Client: The target is the protein with UniProt accession Q9RW55: PQVEQLARQKMWNLAERFVAGESIESAIQAVQALERDGIAGNLDLLGEFIDSPAKCTEFADDVIKLIEAAHAAGIKPYVSIKLSSVGQGKDENGEDLGLTNARRIIAKAKEYGGFICLDMEDHTRVDVTLEQFRTLVGEFGAEHVGTVLQSYLYRSLGDRASLDDLRPNIRMVKGAYLEPATVAYPDKADVDQNYRRLVFQHLKAGNYTNVATHDERIIDDVKRFVLAHGIGKDAFEFQMLYGIRRDLQKQLAAEGYRVRVYLPYGRDWYAYFSRRIAETP

The starting nanobody is: QLQLVESGGGLVQAGGSMRLSCAASGSTFSSAMGWHRQAPGKQRELVAAISGGSTAYDDSVKGRFTISRDNTKNTVYLQMNSLKVEDTAVYYCAAKLYRGSWYYYWGQGTQVTVSS

How does it sit on the target?

Consultant: It has no reliable predicted pose. All structures and binding outcomes here are computed estimates, not measurements. Residues are numbered sequentially along each chain, not by an antibody scheme.

Client: The first trial pairs S30R in the binder's CDR1 loop with Y104D in CDR3, neither with known contacts. Does this disrupt association?

Consultant: Yes, predicted association is disrupted. Neither design settles into place, so contacts cannot say why. The start remains the incumbent.

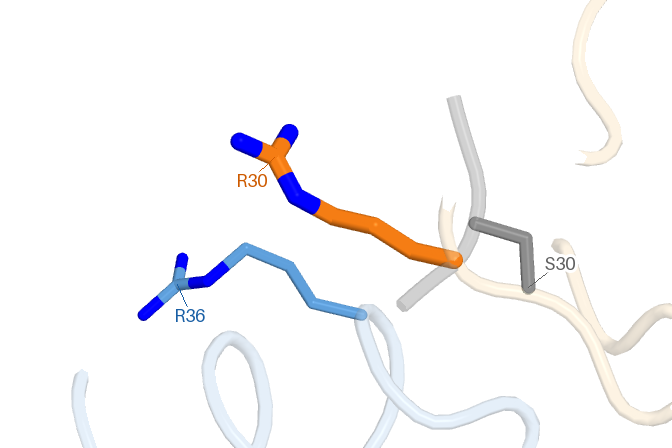
Binder S30R near target R36, with the old side chain gray, the new one orange and target residues blue. Dashes in these pictures mark polar contacts in a single prediction; the text follows the consensus of the predictions, so the two can differ.

Client: Tell me what S27F and S31Y in CDR1, plus L97T in CDR3, do to this unplaced binder's affinity.

Consultant: They leave predicted affinity about unchanged. The pose is still uncertain, and none is kept.

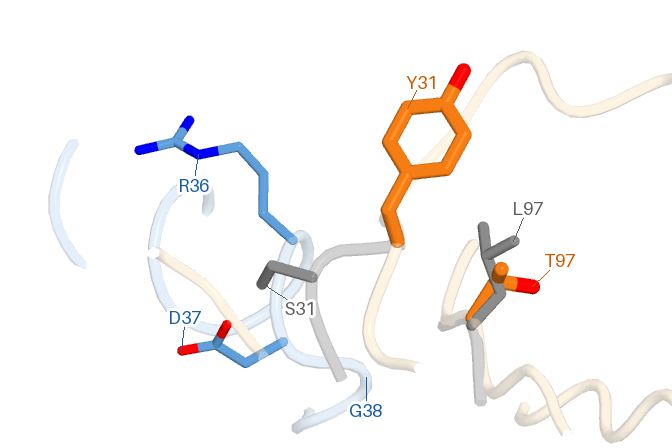
Binder S31Y and L97T with target R36, D37 and G38.

Client: How would binding shift if the binder took on G53D and S54Y, at CDR2 positions with no established partners?

Consultant: It would probably strengthen greatly, and both are kept. A credible pose appears, with binder Y54 lying against target helix residues D247 and K250, while binder D53 finds no lasting partner. The ring plausibly supplies packing surface that serine lacks, though the two substitutions cannot be credited separately.

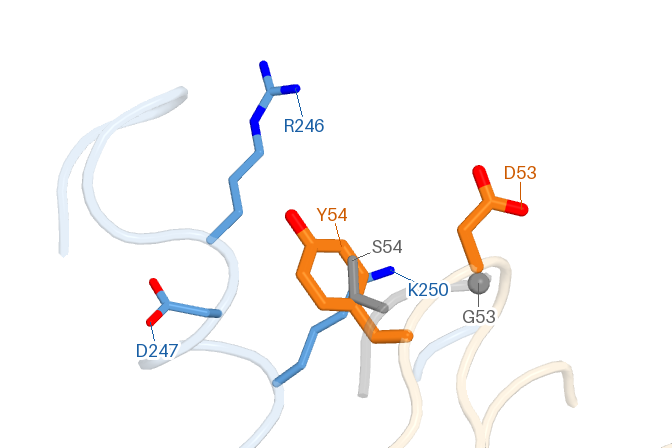
Binder S54Y and G53D with target R246, D247 and K250.

Client: Binder S30 grazes target R36. In CDR3, Y98 rests against target E35, G38, I39 and A40, with a hydrogen bond between its backbone and E35's. Which direction does binding move with S30R and Y98L?

Consultant: Sharply downward in the prediction, so the incumbent stays. The pose becomes uncertain. Losing the broad ring may be responsible, but this trial does not isolate it.

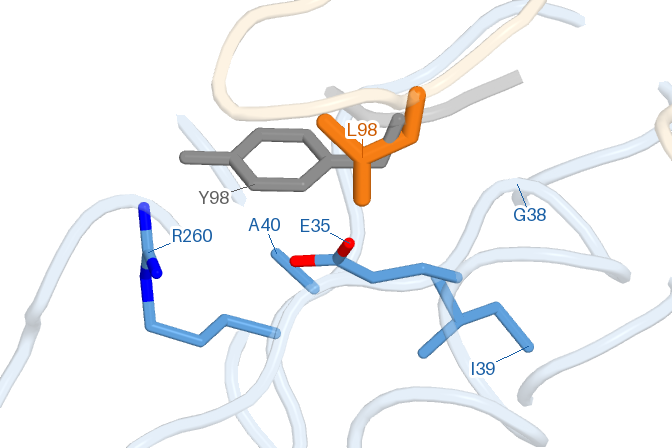
Binder Y98L with target E35, G38, I39 and A40.

Client: Binder Y104 leans on target G256 and hydrogen-bonds to its backbone. Any binding benefit from Y104D alone?

Consultant: None. It's a large predicted liability and is dropped. No dependable pose remains, suggesting that this incumbent relies on tyrosine reaching a target loop that the short, charged aspartate cannot.

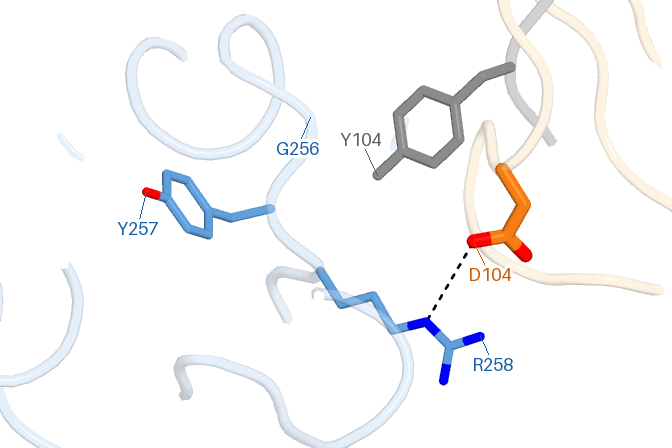
Binder Y104D with target G256, Y257 and R258.

Client: Binder S31 sits against target R36, their backbones hydrogen-bonded. Would swapping the incumbent for the S31N variant improve our hit?

Consultant: Yes, a predicted improvement, and it carries forward. N31 keeps those contacts and adds a hydrogen bond to target D37, probably because its longer amide side chain can reach the acid. Elsewhere, binder Y54 gains packing with target Q251, while binder Y104 loses its packing with target G256.

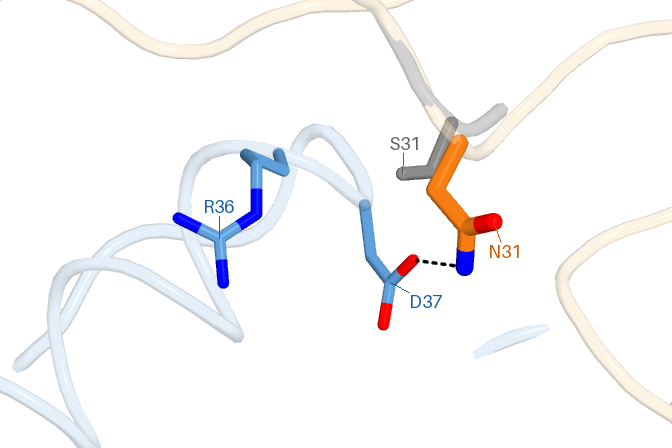
Binder S31N with target R36 and D37.

Client: Binder S30 brushes target R36, CDR2's A49 brushes target A254, and CDR3's S101 has no consistent partner. Do S30R, A49G and S101T together disrupt association?

Consultant: Yes, modelled association is disrupted, and all are discarded. G49 still skims A254, and T101 just reaches target K76. R30 puts a positive charge beside the positive R36, and binder F29 and N31 lose their hold on that residue. Repulsion may contribute, and new contacts from binder N31 and S51 apparently do not compensate.

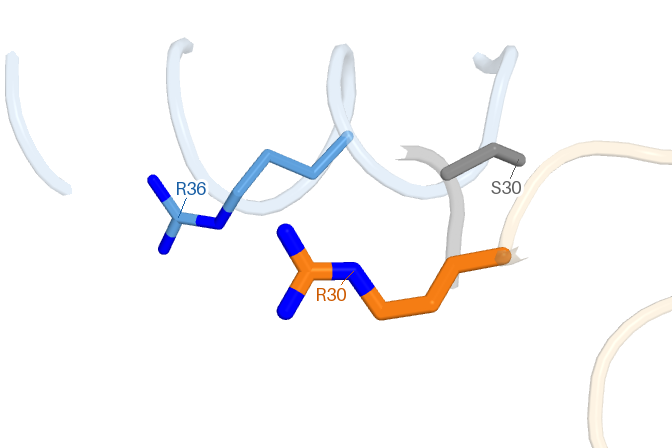
Binder S30R with target R36.

Client: Binder Y98 still covers target E35 and G38 through A40. Tell me what Y98N does to affinity.

Consultant: It lowers predicted affinity steeply and is not kept. The binder can no longer be placed reliably, likely because a small polar amide cannot cover the patch as a ring does.

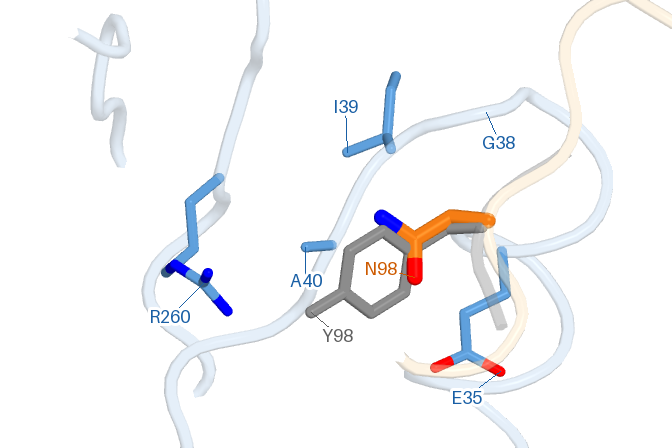
Binder Y98N with target E35, G38, I39 and A40.

Client: Neither G34 in CDR1 nor R99 in CDR3 steadily touches the target. How would binding shift with G34Y and R99K?

Consultant: It would probably strengthen, making this the incumbent. Binder Y34 settles against target A254, K99 grazes target G74, and binder K96 gains a hydrogen bond to the backbone of target Y257. Covering alanine's methyl group with a ring is a plausible gain, though neither substitution is tested alone.

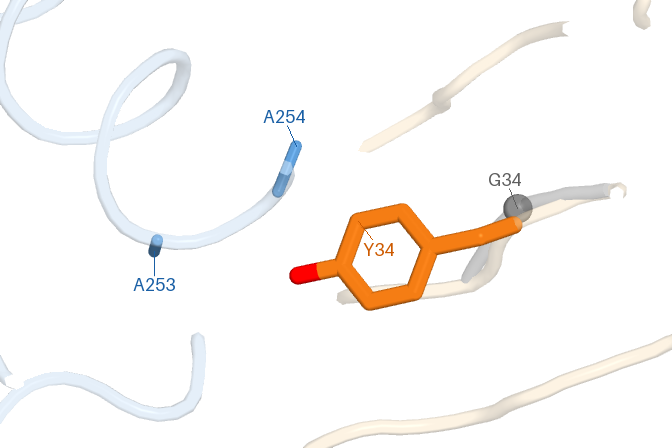
Binder G34Y with target A253 and A254.

Client: Binder S30 and A49 still lightly touch target R36 and A254, respectively. Which direction does binding move with just S30R and A49G?

Consultant: Downward, as computed, so neither stays. R30 finds no stable partner, and G49 remains a glancing contact. Binder Y34 and S51 gain contacts around target A253, but binder N31 lets go of target R36, and binder A32 of target D37. Those CDR1 losses may outweigh the gains.

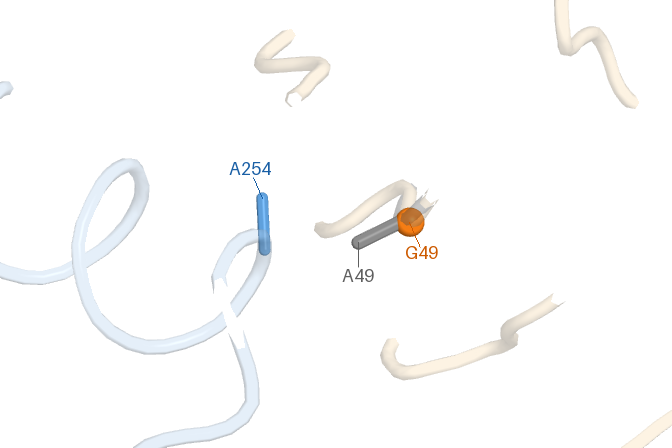
Binder A49G with target A254, the old binder overlaid on the new pose.

Client: In this incumbent, Y104 lies against target G256 and S30 skims target R36. Any binding benefit from S30R with Y104D now?

Consultant: None. The pair is a large predicted liability and is rejected. R30 hydrogen-bonds to R36's backbone, but D104 has no steady contact, and binder N31 loses its bonds to target R36 and D37. New hydrogen bonds from binder A32, S51 and K96 seem a poor exchange.

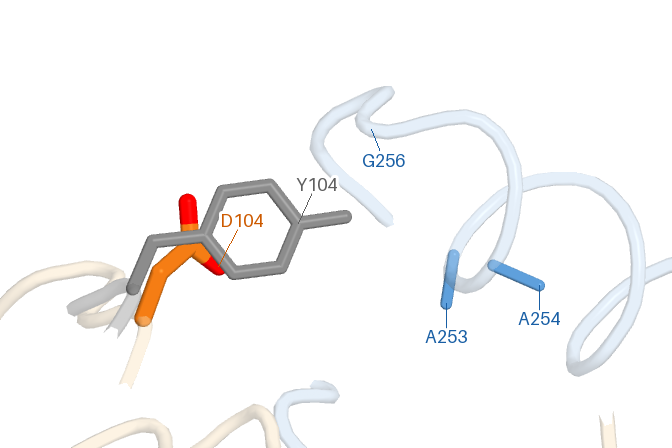
Binder Y104D with target A253, A254 and G256.

Client: Back to binder Y98, over target E35 and G38 through A40. Would swapping the incumbent for the Y98F variant improve our hit?

Consultant: No, a predicted setback, so tyrosine stays. F98 preserves the packing and the backbone bond to E35, and binder S30 and L97 even gain contacts with target R36. The hydroxyl appears to matter, but the contacts do not explain how.

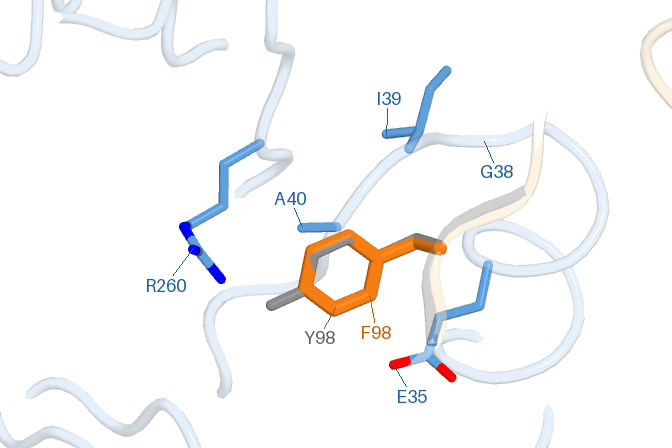
Binder Y98F with target E35, G38, I39 and A40.

Client: Binder S101 has no regular partner, while Y104 rests on target G256. Do S101T and Y104D disrupt association?

Consultant: No, predicted association is essentially unaffected, and the incumbent stays. T101 grazes target R258, and D104 makes no lasting contact. Binder L97 gains packing with target R36, while binder K96 loses its bonds to the backbones of target A253 and Y257. The cost of Y104D therefore seems to depend on the surrounding substitutions.

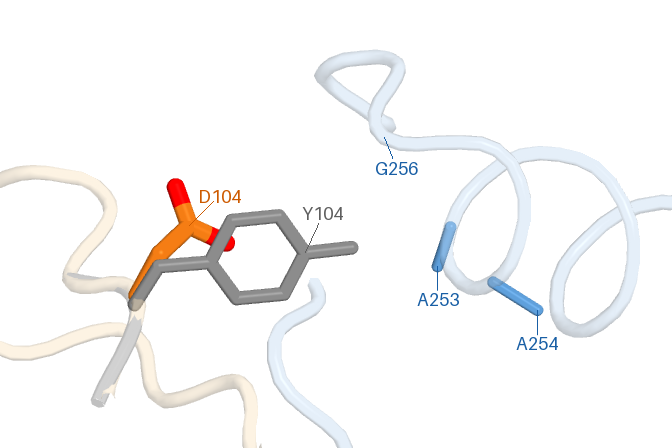
Binder Y104D with target A253, A254 and G256.

Client: With binder Y98 on that same patch, target E35 and G38 through A40, tell me what Y98L alone does to affinity.

Consultant: It lowers expected affinity greatly and is dropped. No trustworthy pose survives, which suggests that a branched hydrophobic side chain cannot stand in for a flat ring here.

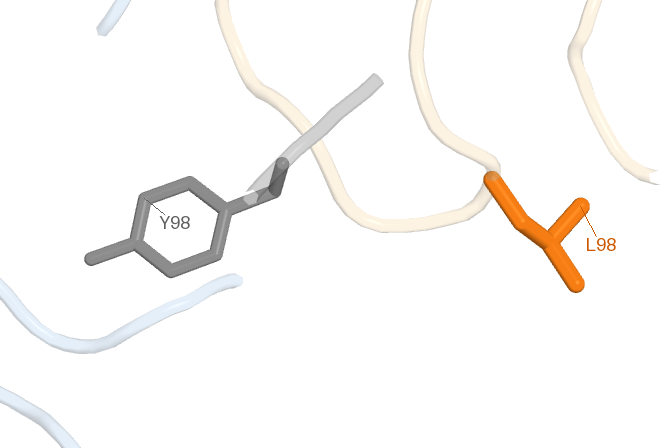
Binder Y98L, the old binder overlaid on the new pose.

Client: Which design is best overall?

Consultant: The one carrying S31N, G34Y, G53D, S54Y and R99K. It has a confidently modelled interface and far better predicted binding than the start: QLQLVESGGGLVQAGGSMRLSCAASGSTFSNAMYWHRQAPGKQRELVAAISGDYTAYDDSVKGRFTISRDNTKNTVYLQMNSLKVEDTAVYYCAAKLYKGSWYYYWGQGTQVTVSS

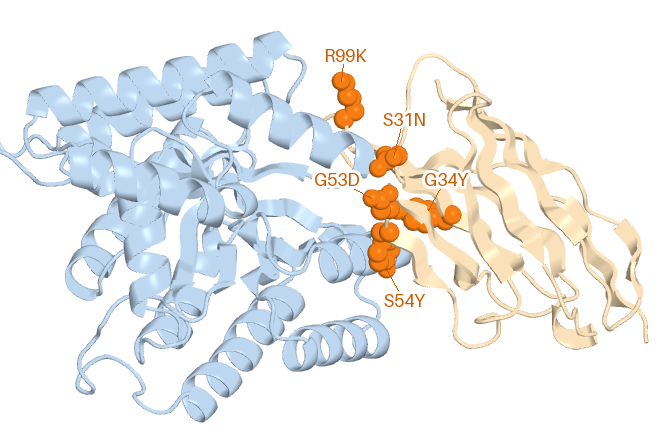
The final complex, with the target pale blue, the binder pale orange and side chains that differ from the start as orange spheres.

Client: What does this target want from a binder?

Consultant: The predictions favor aromatic packing supported by hydrogen bonds. The clearest preference is tyrosine at binder position 98, over target E35 and G38 through A40. Tyrosines also suit position 54, against target D247, K250 and Q251, and position 34, against target A254, though each arrives with a companion substitution. Position 31 favors asparagine, bonding to target R36 and D37.

Among the binder's untested supporting residues, S51 bonds to target D37 and K250, K96 bonds to the backbones of target A253 and Y257, and W102 lies against target A40 and R258.

The predictions disfavor leucine or asparagine at binder position 98, and phenylalanine less severely. Tyrosine is safer than aspartate at 104. Arginine at 30, beside target R36, is best avoided: it is never tested alone, but every variant carrying it fares worse.